# Designing a nanobody against TusA

The target is the sulfur carrier protein TusA from Gilliamella: MKADKELNTTGLRCPEPIMMVRKTMRELAVGQVLLVIADDLATTRDIPSFCRHMDHELLSSQIECPPFYYWIKKMH

The starting binder is a 118-residue nanobody: QVQLQESGGGLVQAGGSLRLSCAASGTDDGFNVMGWYRQAPGKEREFVATITRRGEPIYADSVKGRFTISRDNAKNTVYLQMNSLKPEDTAVYYCAVVESYGYTTMYWGQGTQVTVSS

Predicted starting complex, target first:
Amino acid sequence: MKADKELNTTGLRCPEPIMMVRKTMRELAVGQVLLVIADDLATTRDIPSFCRHMDHELLSSQIECPPFYYWIKKMH
Amino acid sequence: QVQLQESGGGLVQAGGSLRLSCAASGTDDGFNVMGWYRQAPGKEREFVATITRRGEPIYADSVKGRFTISRDNAKNTVYLQMNSLKPEDTAVYYCAVVESYGYTTMYWGQGTQVTVSS
């Protein structure tokens, strides 16, 4: 997957990474893909939860080892 | 099948430099993320540097300013230029890649030894 925007949240802890994801997603157009990069373990729970609640699609993730990568498609 | 070929490791004196290379093959679409991790004896594998397809690098704090990651998308090759090496950089360095097409699979190289003597 190719990302339209990349967001680096490494070094940040809950709640900062998810707050930045929320803000950045508002700035995207529908159909655009955000790559989120994180090293806070809380993001492995928070980002999938955010995608479910906001009806965005979590296209793919890599959470085997830090840094973690999340590809999120803006659906509306 | 994805295959990784690492090179460039070796023995170097503190303050010296090394350049690691990792050529990746086995996919038509290339890789979203390529990078380097390292593992010192008795320690867990730790992040060193990664670089996205767009060329955005991320560095561990311990190497920032000394190491430079780059990639050649046409060759599916990632490089790590390691300058101002310290004994603390001694480790096995692993190449790692993430495929572009729809999958979350992370592929790992077999590792290359970097030893920094004082």

The site spans target strand residues E6, N8, L35, I37, S60–Q62, Y69 and W71, and loop residues M1, K2, T10 and E64–P67. Numbering is sequential along each chain, not by antibody convention.

All structures and binding outcomes here are computed, not measured. Each variant changes the nanobody and is compared with its parent, the best design so far.

## The three binding loops

The starting nanobody has no reliably modelled position on TusA, so its contacts are unknown. What does N32I/T52L/R54M/Y103F do, making all three loops more hydrophobic?

Result: The variant is expected to be a weaker binder. Its placement stays uncertain, so contacts offer no explanation.

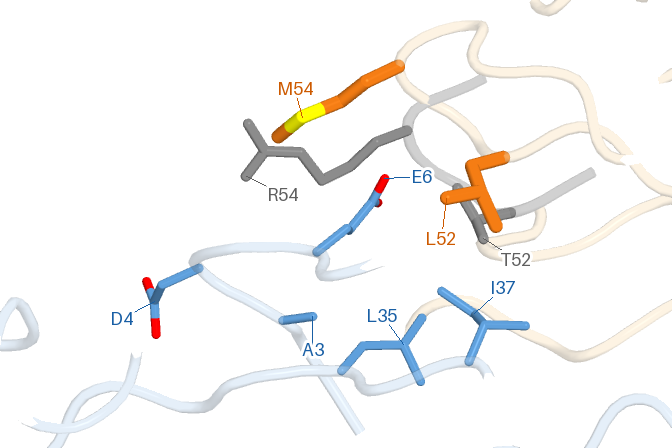
T52L/R54M near target D4, E6 and L35, with old side chains gray, new ones orange and target residues blue. In every panel, a dashed line is a polar contact in that particular model; only those that persist from model to model count as bonds in the text.

What about I58R/G102R, which adds positive charge to CDR2 and CDR3?

Result: It comes out behind in the prediction, again without a dependable pose.

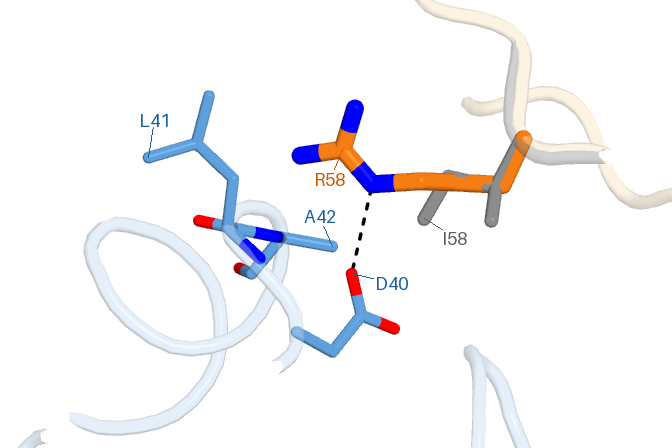
I58R with target D40, L41 and A42.

How does V33P/R54K fare, stiffening CDR1 and shortening a basic side chain in CDR2?

Result: Binding is predicted to be weaker, and the interface remains undefined.

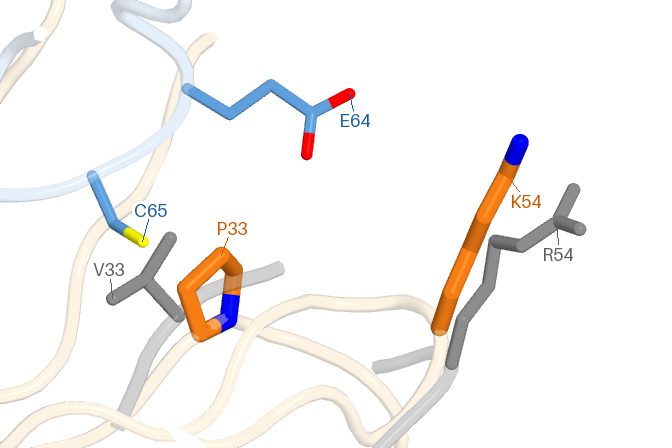
V33P/R54K with target E64 and C65.

And T50D/G102S, with an acid in CDR2 and a hydroxyl in CDR3?

Result: This pair is predicted to destabilize the complex, with no trustworthy contacts to show why.

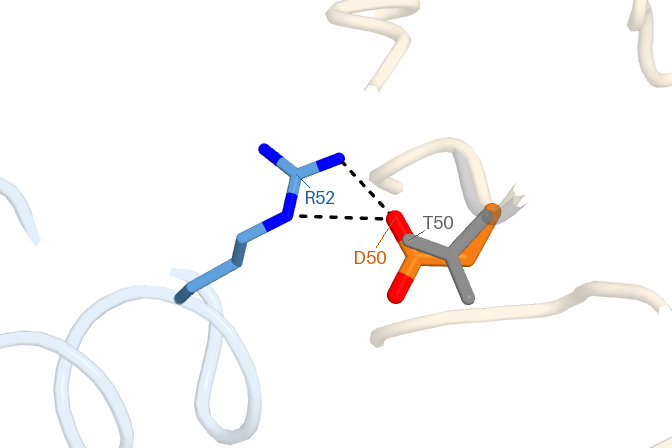
T50D with target R52.

What happens with E56T alone, trading a CDR2 acid for a short, neutral side chain?

Result: The variant is predicted to bind more tightly and becomes the parent. A credible pose emerges, with T56 hydrogen-bonding to target E6. Threonine can donate a hydrogen bond to that carboxylate, whereas glutamate would probably repel it.

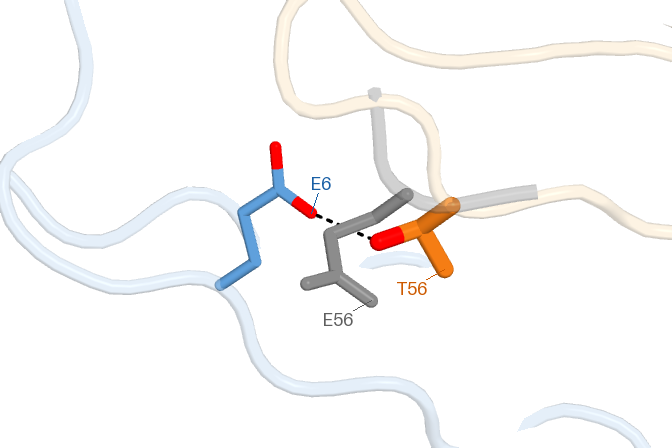
E56T with target E6.

## The face of the target's sheet

Binder V33 rests on target Y69 and W71, and binder T104 on S61. In CDR2, R54 touches target E6 and hydrogen-bonds to the backbone of A3 and D4, while R53 has no lasting partner. What does V33L/R53L/R54I/T104R do?

Result: It is expected to be a weaker binder, and the pose becomes uncertain. Crowding at 33 or 104 could contribute, as could losing R54's hydrogen bonds.

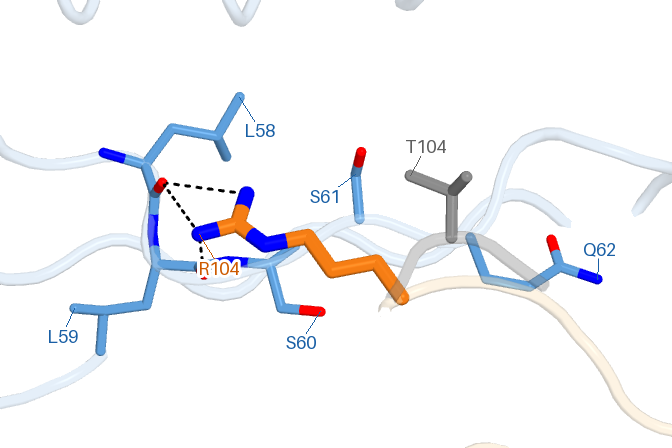
T104R with target L58 through Q62.

V33Y/T56V/Y101I/T104V also alters positions 33 and 104, along with the partner of target E6 and a CDR3 tyrosine lying against target M1. How does it compare?

Result: It comes out far behind in the prediction, with no reliable placement. Valine lacks the hydroxyl that T56 offers E6, a plausible cost, though any of the changes may matter.

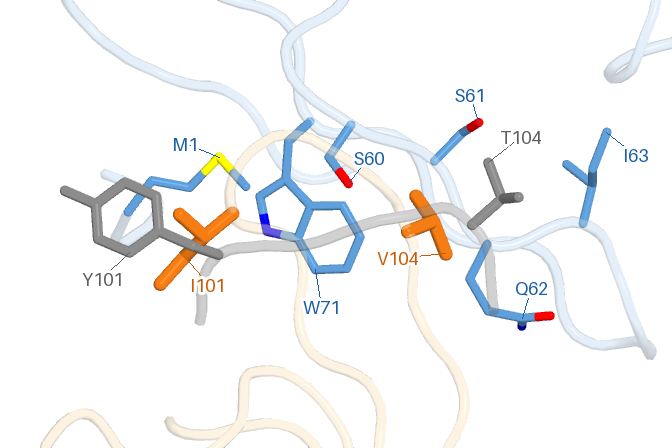
T104V/Y101I with target M1, S60–I63 and W71.

In CDR3, V98 touches target Q62 and T104 touches target S61. What follows from V98I/T104S, enlarging one and trimming the other?

Result: The pair is predicted to stabilize the complex and is kept. I98 reaches target Y69 as well as Q62. S104 meets target W71, hydrogen-bonds to S60, and uses its backbone to bond with S60 and Q62. A smaller residue may let CDR3 settle against the strand. Meanwhile, binder R53 now lies near the like-charged target K2.

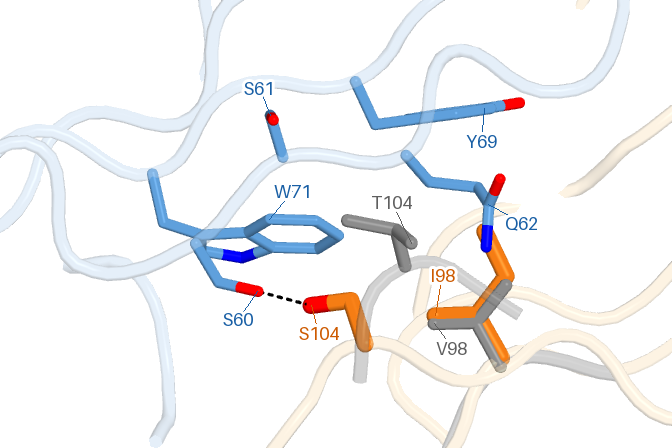
T104S/V98I with target S60–Q62, Y69 and W71.

Binder G102 only grazes target S60. What does G102R/S104A do, changing it while removing the hydroxyl at 104?

Result: This variant is expected to be a stronger binder and takes over as parent. R102's backbone hydrogen-bonds to target S60. A104 gives up its bonds to S60 but keeps the Q62 backbone bond and W71 contact, suggesting that the hydroxyl is dispensable.

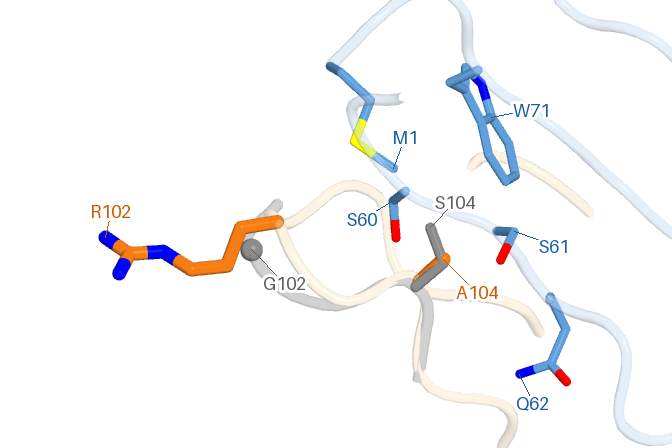
S104A/G102R with target M1, S60–Q62 and W71.

## The target's N-terminus and nearby strands

Binder S100 shares a backbone hydrogen bond with target M1, and A104 sits by target Q62 and W71. How does S100L/A104D fare?

Result: It is predicted to bind far more weakly. L100 keeps the M1 bond and adds contact with target K2, but D104 loses its hold on Q62 and W71. Despite new contacts from binder Y101 and Y103, hydrogen bonds from N32 and R102 disappear. Aspartate is probably hard to accommodate in this snug spot.

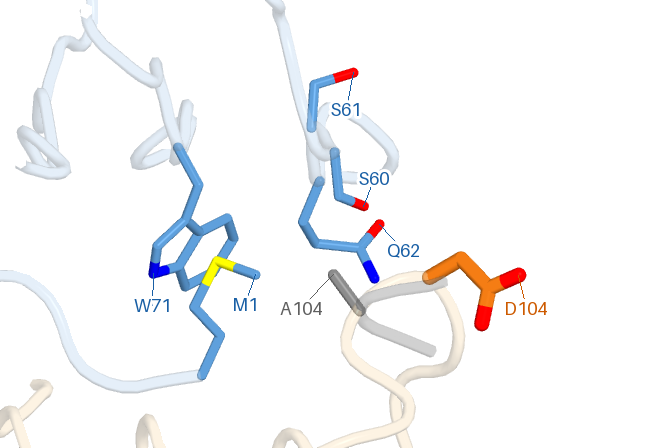
A104D with target M1, S60–Q62 and W71.

Binder N32 hydrogen-bonds to target M1's backbone and touches W71. V33, T56 and R102 engage target Y69, E6 and S60, respectively. What does N32L/V33N/T56N/R102S do?

Result: The variant falls far behind in the prediction and cannot be placed reliably. With several contact residues altered together, the cause is unresolved.

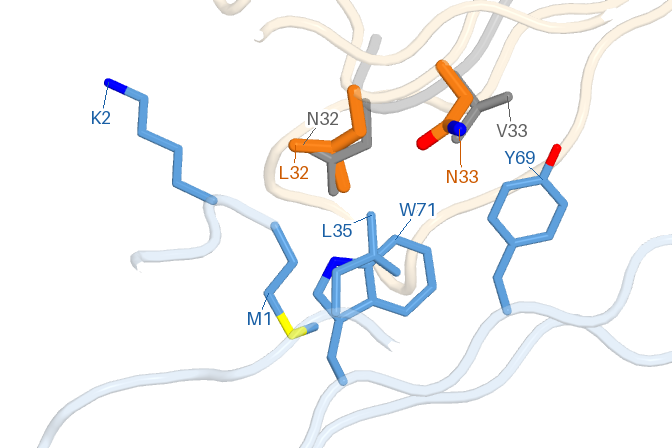
N32L/V33N with target M1, K2, L35, Y69 and W71.

What about N32G/T56D, removing the side chain beside target M1 and W71 and making E6's partner acidic?

Result: A much weaker binder is expected. G32 has no lasting contact, and D56 brings negative charge close to target E6, probably causing repulsion. Some hydrophobic contacts form elsewhere, but CDR3 loses backbone bonds to target M1 and S60.

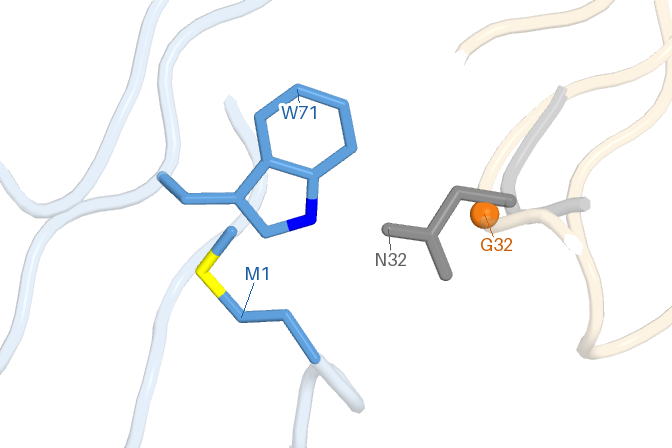
N32G with target M1 and W71.

## The rim of the interface

In CDR1, G30 has no regular partner. In CDR3, Y101 brushes target M1, Y103's backbone bonds to target S60, and M106 touches target Q62 and C65. What comes of G30E/Y101R/Y103G/M106L?

Result: It comes out ahead in the prediction and is carried forward. E30 and G103 make only glancing contacts, R101 has no steady one, and L106 retains Q62. Binder R54 gains contact with target D4, while framework W108 loses a hydrogen bond to target E64. These contacts do not explain the gain.

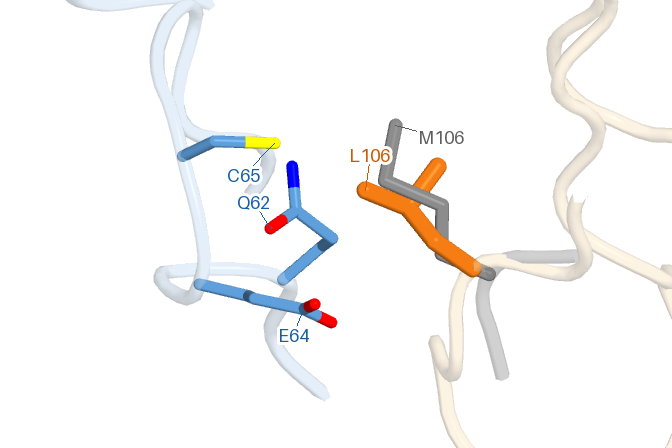
M106L with target Q62, E64 and C65.

Binder N32 still meets target M1 and W71, R54 engages target A3, D4 and E6, and I58 touches target I37. E99 in CDR3 has no steady partner. How does N32L/R54G/I58V/E99I compare?

Result: Tighter binding is predicted, making this the parent. L32 lies against target M1 and W71, and V58 against T10, I37 and P67. G54 only skims E6, and I99 remains unengaged. Binder T52 and T56 gain contact with target L35 and I37, respectively. Better hydrophobic fit may outweigh the hydrogen bonds lost at 32, 54 and 100, though no single change can be credited.

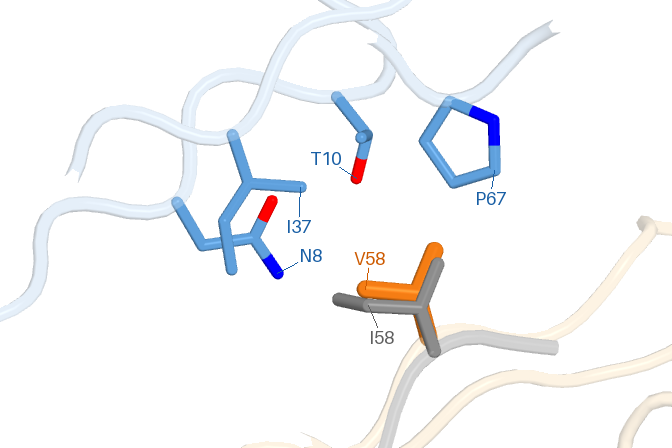
I58V with target N8, T10, I37 and P67.

CDR1's F31 has no lasting contact, and CDR2's R53 sits near the positive target K2. What does F31I/R53L do?

Result: Predicted binding is essentially unchanged, and the parent stays. Neither new residue engages the target steadily, so the removed charge pairing probably costs little.

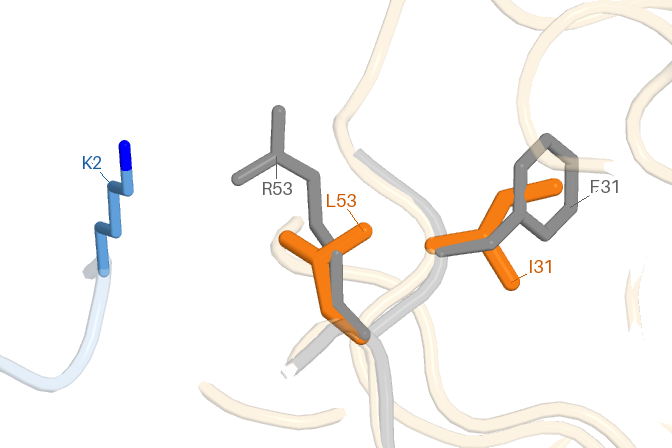
R53L/F31I with target K2.

Binder T56 hydrogen-bonds to target E6 and touches I37. What happens with T56N alone?

Result: The change is predicted to destabilize the complex and is dropped. N56 keeps the E6 bond but loses the I37 contact, suggesting that threonine's methyl group matters alongside its hydroxyl.

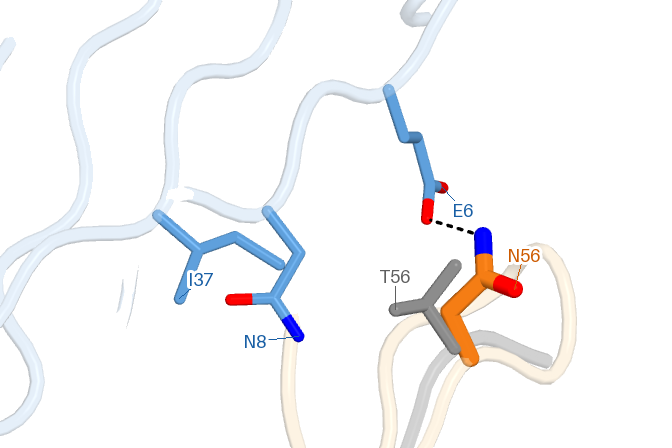
T56N with target E6, N8 and I37.

## What TusA asks of a binder

The best design overall, the N32L/R54G/I58V/E99I variant, has a confidently modelled interface and is predicted to bind far more tightly than the start: QVQLQESGGGLVQAGGSLRLSCAASGTDDEFLVMGWYRQAPGKEREFVATITRGGTPVYADSVKGRFTISRDNAKNTVYLQMNSLKPEDTAVYYCAVIISRRGATLYWGQGTQVTVSS

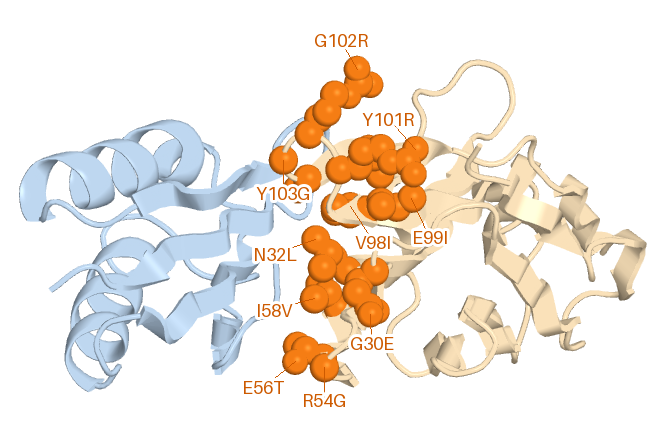
The final complex, with target pale blue, binder pale orange and side chains that differ from the start as orange spheres.

The predictions favor threonine at binder position 56, where it hydrogen-bonds to target E6 and leans on I37. This is the clearest preference, because it is tested alone. Binder T52 also bonds to E6 and touches L35.

They also favor medium-sized hydrophobic side chains: binder L32, V33 and I98 over target Y69 and W71, V58 against I37 and P67, and L106 beside Q62. A small residue at 104, such as alanine, lets the CDR3 backbone bond to target S60 and Q62. Binder T50 hydrogen-bonds to Y69, while framework Y37, F47 and W108 cover the target's C65–P67 loop.

The main things to avoid are an acid facing target E6 and asparagine at 56. On the weaker evidence of combined changes, the predictions also disfavor bulky or charged residues at 104, glycine at 32, and replacing V33.